# Substitutions in an antibody Fv against a fungal LYR protein

The target was a Complex 1 LYR protein domain-containing protein from the fungal family Pleosporaceae, and the sequence used may be just one domain of it. Its binding site was mostly helical and rich in arginine and lysine, with leucine, valine and aromatic side chains among the charges.

Target sequence: MARLSGLQKDVLSFYRQCLRAVRQKPTETQANFRDFIRSQFHKHRDVGKKDFGTIEYLLRRGRNQLESWSEPGIRDIHR

Starting Fv: VH: QVQLQQSGTELKKPGASVKISCKATGYTFTDSTMEWIKQRPGHGLEWIGEILAEYGLTNYNENFKGKATFTANTSSNTVYMQLSSLTSEDSAVYYCARAIGGLYITYWGQGTLVTVSA VL: DIVMTQSQKFMSTSVGDRVSVTCKASQNVYDYLAWYQEKPGQSPKTLIYSATKRFSGVPDRFTGSASGTDFTLTITNVQSEDLAEYFCQQFDGDTLTFGGGTKLEIK

Structure prediction before any mutation:
Amino acid sequence: MARLSGLQKDVLSFYRQCLRAVRQKPTETQANFRDFIRSQFHKHRDVGKKDFGTIEYLLRRGRNQLESWSEPGIRDIHR
Amino acid sequence: QVQLQQSGTELKKPGASVKISCKATGYTFTDSTMEWIKQRPGHGLEWIGEILAEYGLTNYNENFKGKATFTANTSSNTVYMQLSSLTSEDSAVYYCARAIGGLYITYWGQGTLVTVSA
Amino acid sequence: DIVMTQSQKFMSTSVGDRVSVTCKASQNVYDYLAWYQEKPGQSPKTLIYSATKRFSGVPDRFTGSASGTDFTLTITNVQSEDLAEYFCQQFDGDTLTFGGGTKLEIK
Repeated sequence: MARLSGLQKDVLSFYRQCLRAVRQKPTETQANFRDFIRSQFHKHRDVGKKDFGTIEYLLRRGRNQLESWSEPGIRDIHR
Repeated sequence: QVQLQQSGTELKKPGASVKISCKATGYTFTDSTMEWIKQRPGHGLEWIGEILAEYGLTNYNENFKGKATFTANTSSNTVYMQLSSLTSEDSAVYYCARAIGGLYITYWGQGTLVTVSA
Repeated sequence: DIVMTQSQKFMSTSVGDRVSVTCKASQNVYDYLAWYQEKPGQSPKTLIYSATKRFSGVPDRFTGSASGTDFTLTITNVQSEDLAEYFCQQFDGDTLTFGGGTKLEIK
């Protein structure tokens, strides 16, 4: 239970971090960044909540992706 | 336009449970969380937790773990909060509220009064 | 948890005055701070987001400002309808927290 609830919190925190990063992008391209984030979450929506190894891997990969596209020089993104 | 409609007033006895609904209209779940807030006279606003309804992801205030449980029915744009093992300390007005981008509350429900008395 | 402190529980003012409601965060929350107004008998409504930005429909006599971890909601030309309780809230942490509230009384 503690690991399950802790991971759910971590995934939600990551989602929030992604949306914060979108706010730093140009207004005219923010929708493209939101669509990209949504597609990534939809892609993995069927992963079991107790599949801790997969969830932890996806979080690590997602954080690396966020670091990449959130750089100020990246002004737009294609899905 | 966003509207949040909560279920009506609840009168409960200690030890019972209650489930409050919050139906959203004019609102997409993809960019926002639903927040739940408790208000008692003299205690201000207490954040209970939040749910990202599309994915069923939850984050609870530690003080409300075991007390509150969030669920959602995304096909009806409705989120629910269940409060268990009610005591007089659970007597309060409970709000659902939409937080856009997970960063600030934009719209508040009308509130649901829960009264717990022996 | 990030503690939000509104050190004044009650403030009294008069129509036409300028009043400032303060809120201090226990750590840096950047601009992830909002102000809410709760009038008697009404549900809260959002006044300020991102520390300084007015929400849609909020009169320009409401202004948010920040210096480090100190946040201020300033109301100029106070009106009788500003009788309310004012709350700050931070969104930086995983546990979202409210200030304890400040009740503004008119006259």

Numbering runs sequentially along each chain and follows no antibody scheme. All structures, and all judgments of whether binding rose, fell or held, were computed rather than measured. Each variant was built from and compared with the template, meaning the best design up to that point.

## 1. Heavy-chain E50F and G101R

The predicted binding outlook for E50F with G101R was strongly negative. Heavy-chain Glu50, in CDR-H2, had packed against target Leu12 and formed a salt bridge with Arg16, while Gly101, in CDR-H3, had only grazed target Leu19. The variant could not be placed reliably on the target. Removing an acid and adding a base plausibly suited this positive surface poorly, but neither substitution was tested alone.

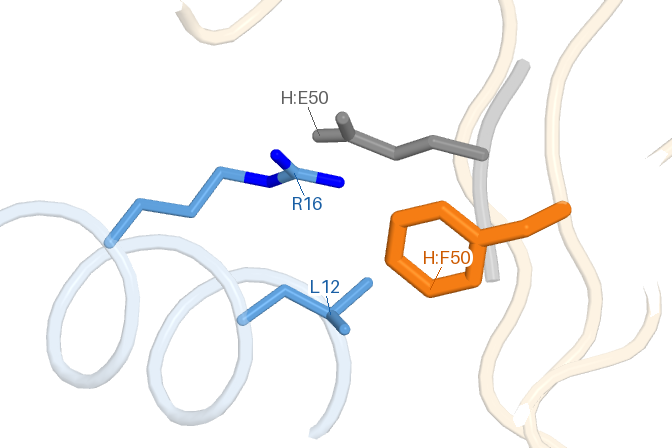
Heavy-chain E50F beside target Leu12 and Arg16, with the old side chain in gray, the new one in orange and target residues in blue. Each close-up shows one of several predicted models, with close polar atoms joined by dashes; the description keeps to bonds found in a majority of the models.

## 2. Heavy-chain G101L

Swapping in G101L gave a stronger predicted binder. Where glycine had offered no side chain, leucine lay against target Leu12, Tyr15, Arg16 and Leu19, probably filling a hydrophobic gap along the helix. Heavy-chain Tyr55 and Leu57 gained packing against target Tyr15 and Gln8 respectively, although heavy-chain Leu103 lost its packing against target Arg20. This variant became the template.

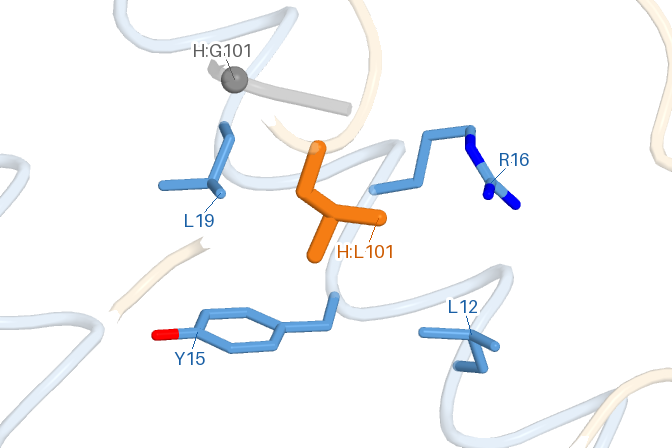
Heavy-chain G101L with target Leu12, Tyr15, Arg16 and Leu19.

## 3. Heavy-chain L101S

Compared with the template, L101S was predicted to reduce affinity sharply. No dependable pose remained. Serine is too short to reproduce leucine's packing, but glycine had lacked that packing too and still gave a pose. Placing a polar hydroxyl against a greasy patch may have carried an extra cost. Leu101 stayed.

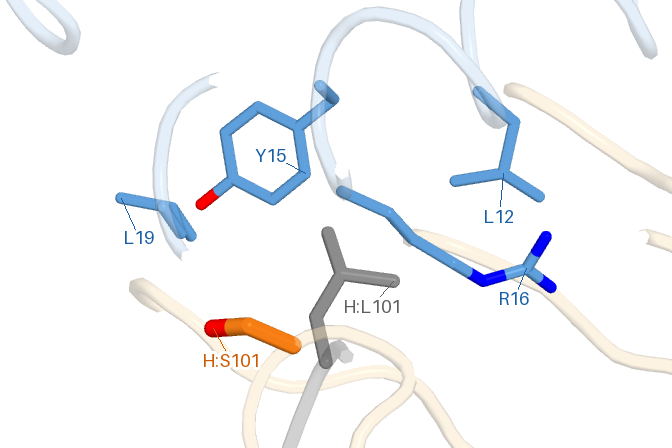
Heavy-chain L101S with target Leu12, Tyr15, Arg16 and Leu19.

## 4. Heavy-chain L52P

With L52P, the Fv was expected to bind far less tightly. Leu52 had rested on target Leu12 and Tyr15, the same patch that heavy-chain Leu101 covered, and the proline variant found no convincing pose. Proline probably both shortened that hydrophobic reach and distorted CDR-H2, which carried much of the interface.

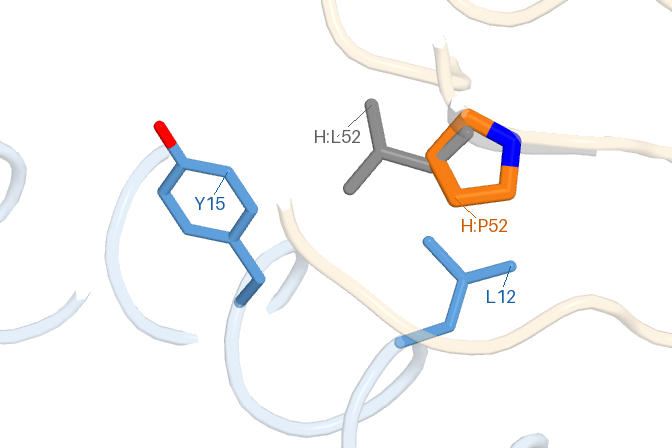
Heavy-chain L52P, laid onto the earlier design's pose, with target Leu12 and Tyr15.

## 5. Heavy-chain Y55F and light-chain F91N

When Y55F and F91N were introduced, predicted binding improved. Heavy-chain Tyr55 had packed against target Tyr15, Phe41 and Arg45. Phenylalanine kept Tyr15 and Phe41 and met His42 in place of Arg45, so the ring still sat among aromatics without its hydroxyl. In CDR-L3, light-chain Asn91 kept the backbone hydrogen bond that Phe91 had made to target Arg20.

Elsewhere, heavy-chain Glu54 gained a hydrogen bond to target His42, and light-chain Asp92 lost its salt bridge to target Arg20. The gain could not be assigned to either substitution, and both entered the template.

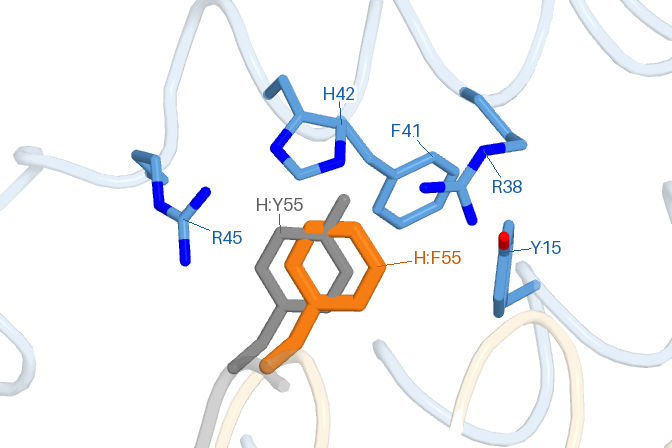
Heavy-chain Y55F with target Tyr15, Arg38, Phe41, His42 and Arg45.

## 6. Heavy-chain F55V

The short version for F55V was much worse predicted binding. Valine kept no steady contact with the target, whereas the ring had lain against target Tyr15, Phe41 and His42. Since tyrosine and phenylalanine both reached this cluster, the position appeared to need an aromatic ring's length and flat face as well as hydrophobicity. Phe55 was retained.

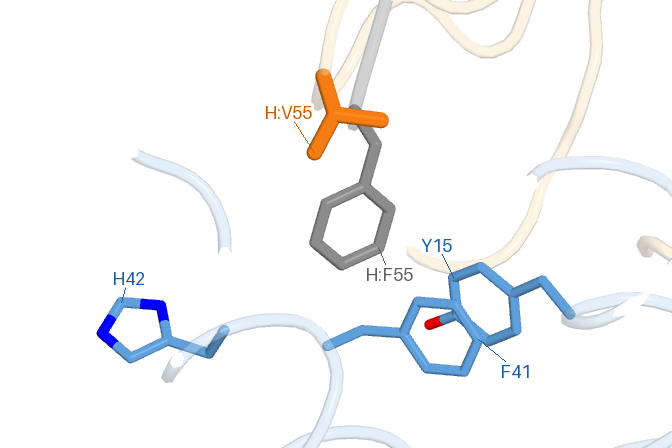
Heavy-chain F55V with target Tyr15, Phe41 and His42.

## 7. Heavy-chain T30Q

For T30Q, the computed binding outlook was neutral. Thr30, in CDR-H1, had only brushed target Arg34 and Arg38. The longer glutamine packed against Arg38, but contact with a flexible side chain at the rim probably added little. The template was unchanged.

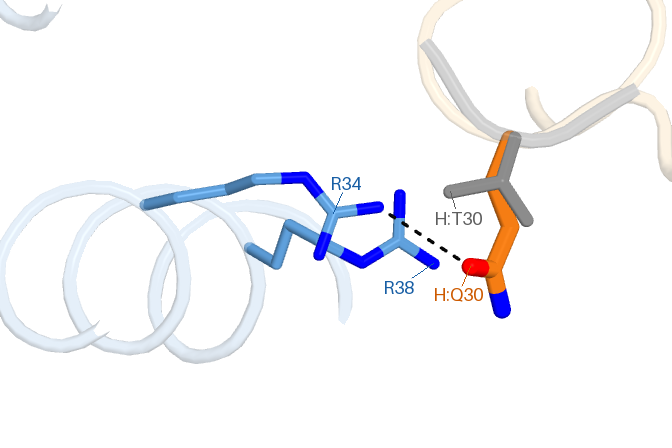
Heavy-chain T30Q with target Arg34 and Arg38.

## 8. Heavy-chain T30I and light-chain N91L

Swapping in T30I and N91L left predicted binding about level with the template. Heavy-chain Ile30 made only glancing contact with target Arg38. Light-chain Leu91 preserved the backbone hydrogen bond to target Arg20, which requires no particular side chain and was all that Asn91 contributed directly in this template. Neither substitution was kept.

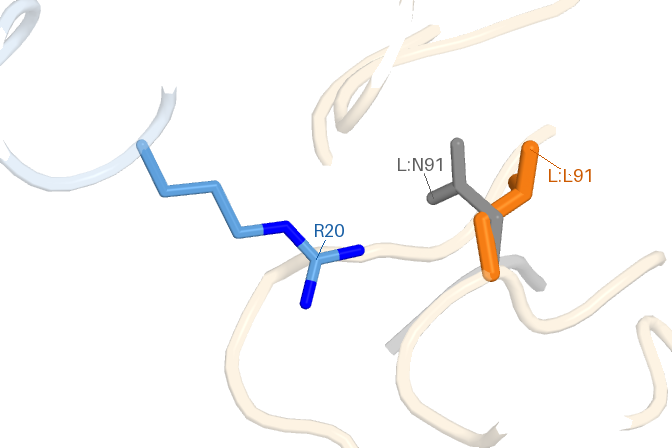
Light-chain N91L with target Arg20.

## 9. Light-chain L96H

L96H was predicted to enhance affinity relative to the template. Leu96, in CDR-L3, had made no lasting target contact, and histidine only just reached target Arg16, so the benefit may have been indirect. Light-chain Asn91 gained a further hydrogen bond to target Arg20, and heavy-chain Thr58 gained a backbone hydrogen bond to target Gln8. Light-chain Asp94 exchanged its salt bridge to target Arg16 and packing against Ser13 for packing against Lys9. His96 joined the template.

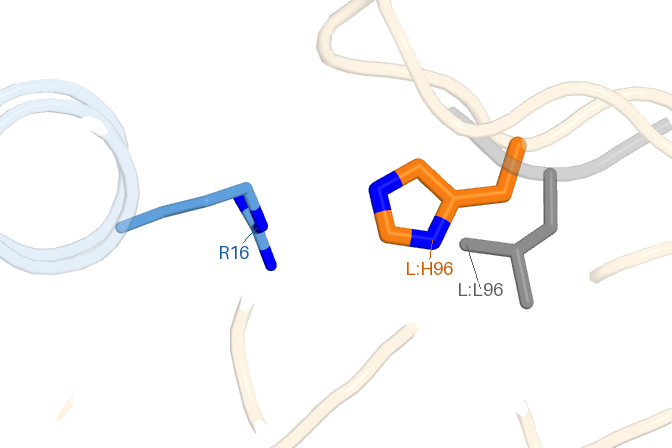
Light-chain L96H with target Arg16.

## 10. Heavy-chain A53P and light-chain N91F

With A53P and N91F, the Fv was expected to bind less tightly. Neither alanine nor proline at heavy-chain position 53 engaged the target. Light-chain Phe91 kept the backbone hydrogen bond to target Arg20 but lost asparagine's additional one. Proline might also have strained CDR-H2, though this pair could not separate the effects.

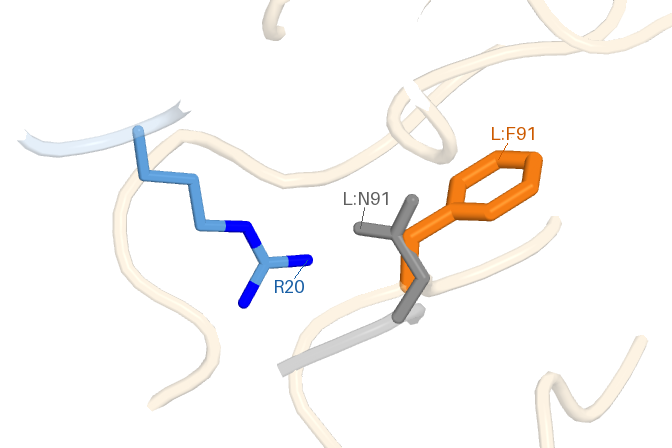
Light-chain N91F with target Arg20.

## 11. Light-chain N91F

When N91F was introduced alone, predicted binding weakened. The additional hydrogen bond to target Arg20 again disappeared, so the previous loss did not require the proline. With light-chain His96 present, a small polar amide seemed to suit the arginine better than a bulky ring did. Asn91 stayed.

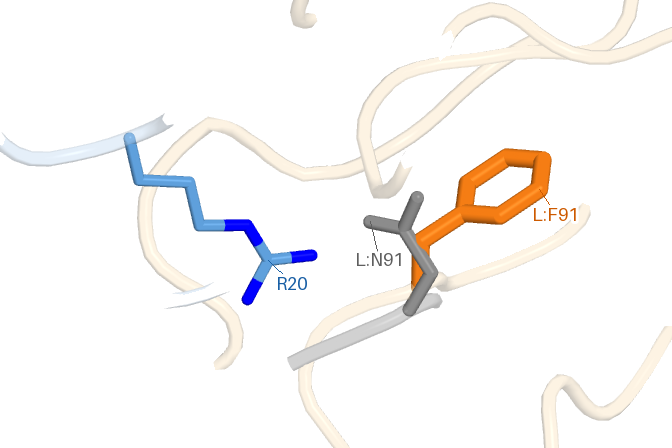
Light-chain N91F with target Arg20.

## 12. Heavy-chain D31S and T33I

In short, D31S with T33I gave much worse predicted binding. In CDR-H1, Asp31 had formed salt bridges with target Arg34 and Arg38, hydrogen-bonded to Tyr15 and packed against Leu19. Serine merely brushed Tyr15 and Arg38. Heavy-chain Ile33 packed against target Leu12 and Arg16, where threonine had only grazed Leu12.

Heavy-chain Leu101 also lost target Tyr15, and heavy-chain Gly56 and Thr58 lost backbone hydrogen bonds to target Lys49 and Gln8. Losing the acid was a plausible cause, but crowding by isoleucine could not be excluded.

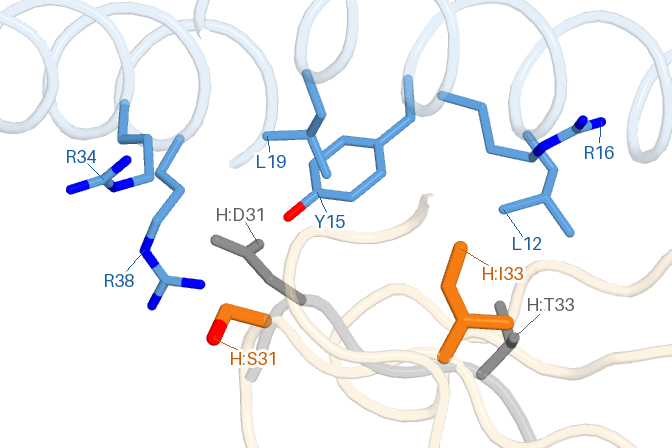
Heavy-chain D31S and T33I with target Leu12, Tyr15, Arg16, Leu19, Arg34 and Arg38.

## 13. Heavy-chain Y104P

The modelled binding outlook for Y104P was negative. Neither residue held a contact with the target, but nearby heavy-chain Gly102 lost its backbone hydrogen bond to target Arg20. This suggested that proline altered the shape of CDR-H3, or that tyrosine had been supporting the loop.

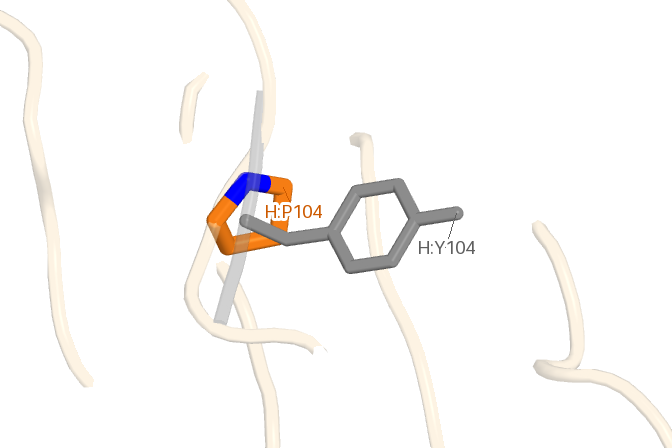
Heavy-chain Y104P, with no target residue close enough to be drawn.

## 14. Light-chain K53N

Swapping in K53N produced an Fv predicted to bind much like the template. Lys53, in CDR-L2, had been near target Arg23 in the starting design, but had no steady contact in this template, and neither did asparagine. The charge was probably too distant for its removal to matter, and the substitution was not kept.

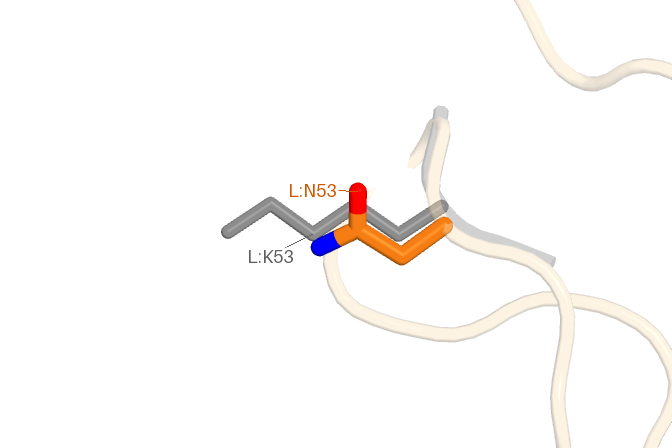
Light-chain K53N, with no target residue close enough to be drawn.

## 15. Light-chain G93D

Against the template, G93D was predicted to preserve affinity. Like glycine, the aspartate found no partner on the target. Light-chain Asp92 gained a backbone hydrogen bond to target Arg20 and light-chain Asp94 a salt bridge to target Arg16. Meanwhile, light-chain Asn91 lost its additional bond to Arg20, and heavy-chain Thr58 its backbone bond to target Gln8. These shifts may have cancelled out, and Gly93 stayed.

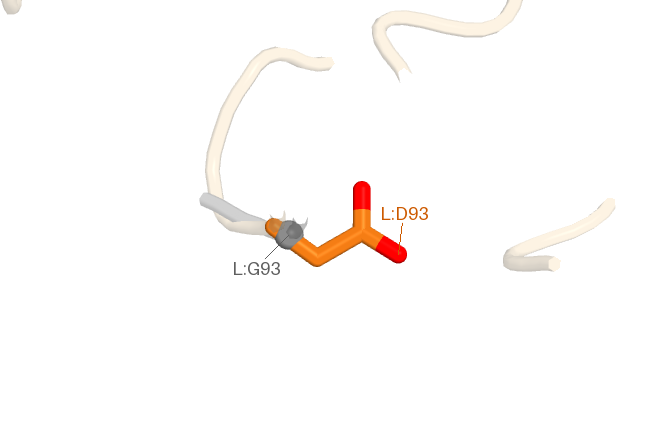
Light-chain G93D, with no target residue close enough to be drawn.

## 16. Light-chain N91L and H96Y

With N91L and H96Y, the Fv was expected to bind less tightly. Tyr96 hydrogen-bonded to target Arg16, which histidine had scarcely reached, and light-chain Tyr32 gained a hydrogen bond to target Arg23. However, light-chain Leu91 kept only the backbone bond to target Arg20, and heavy-chain Thr58 lost its backbone bond to target Gln8. Leu91 had been tolerated in variant 8, but in a different template, so neither substitution could be singled out.

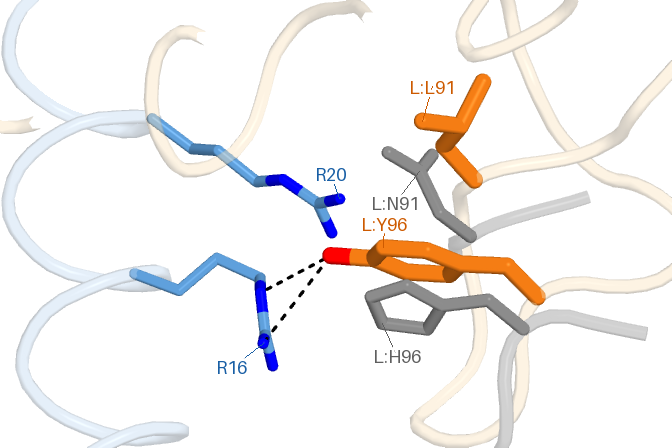
Light-chain N91L and H96Y with target Arg16 and Arg20.

## 17. Heavy-chain T58L

When T58L was introduced, modelled binding weakened. Thr58, in CDR-H2, had hydrogen-bonded to target Gln8 through both backbone and side chain. Leucine lost these bonds and only skimmed target Gln8, Lys9 and Leu12. A small hydroxyl-bearing residue apparently matched the glutamine better than a larger hydrophobic one.

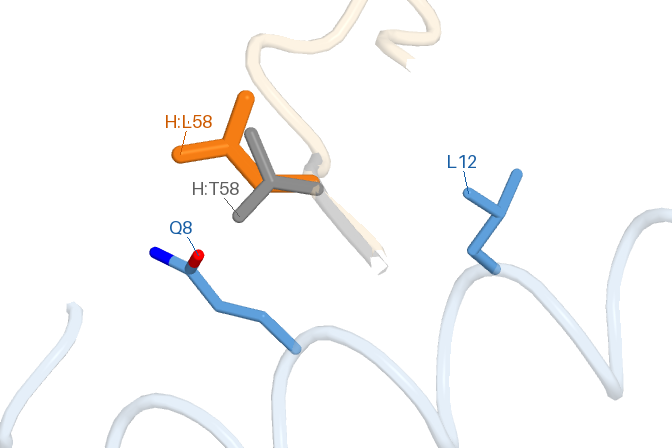
Heavy-chain T58L with target Gln8 and Leu12.

## 18. Heavy-chain E54S and light-chain D94W

The short version for E54S with D94W was far worse predicted binding. Heavy-chain Glu54 had made a salt bridge to target Arg38, a hydrogen bond to His42 and a backbone hydrogen bond to Arg45. Light-chain Asp94 had packed against and formed a salt bridge with target Lys9, and had hydrogen-bonded to Ser13. The variant had no trustworthy pose. Removing acids from separate parts of a basic site probably hurt, as tryptophan's bulk may have, but the individual costs were unknown.

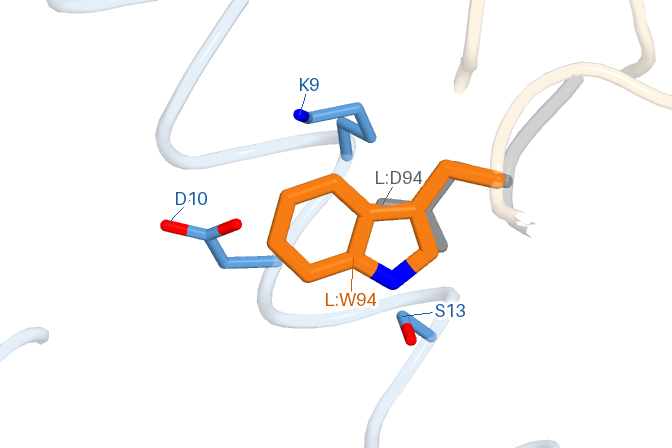
Light-chain D94W, laid onto the earlier design's pose, with target Lys9, Asp10 and Ser13.

## The best design

The best design was variant 9, carrying heavy-chain Y55F and G101L with light-chain F91N and L96H. It was predicted to bind far better than the starting Fv, although its modelled interface was only moderately certain.

Final Fv: VH: QVQLQQSGTELKKPGASVKISCKATGYTFTDSTMEWIKQRPGHGLEWIGEILAEFGLTNYNENFKGKATFTANTSSNTVYMQLSSLTSEDSAVYYCARAILGLYITYWGQGTLVTVSA VL: DIVMTQSQKFMSTSVGDRVSVTCKASQNVYDYLAWYQEKPGQSPKTLIYSATKRFSGVPDRFTGSASGTDFTLTITNVQSEDLAEYFCQQNDGDTHTFGGGTKLEIK

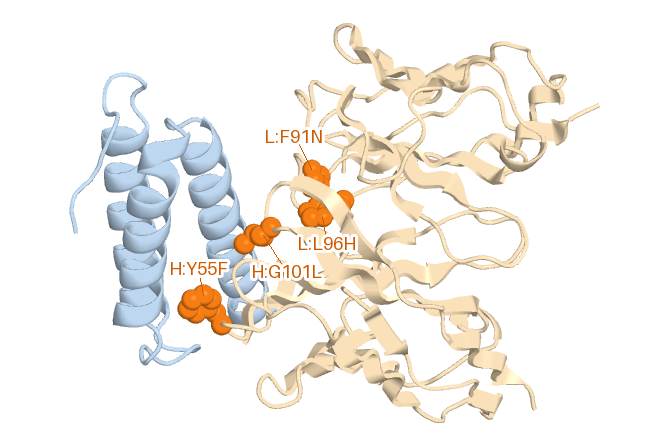
The whole final complex, with the target in pale blue, the Fv in pale orange and side chains that differ from the start as orange spheres.

## What the predictions favored against this target

The predictions favored a hydrophobic center. Leucines at heavy-chain positions 52 and 101 covered the patch around target Leu12, Tyr15 and Leu19, and an aromatic ring at heavy-chain position 55 met target Tyr15, Phe41 and His42.

Around that center, the favored designs paired acids with the target's bases: heavy-chain Asp31 with Arg34 and Arg38, heavy-chain Glu50 with Arg16, heavy-chain Glu54 with Arg38, and light-chain Asp94 with Lys9. Every variant that removed any of these fared far worse, though each also carried another substitution. Small polar side chains suited heavy-chain position 58, where threonine met target Gln8, and light-chain position 91, where asparagine met target Arg20 once light-chain His96 was present.

The predictions argued against serine at heavy-chain position 101, valine at 55, leucine at 58 and proline at 52 or 104, and against restoring light-chain Phe91 alongside His96. The substitutions tried at heavy-chain position 30 and light-chain positions 53 and 93 made little difference, and an added acid with no partner brought no predicted gain.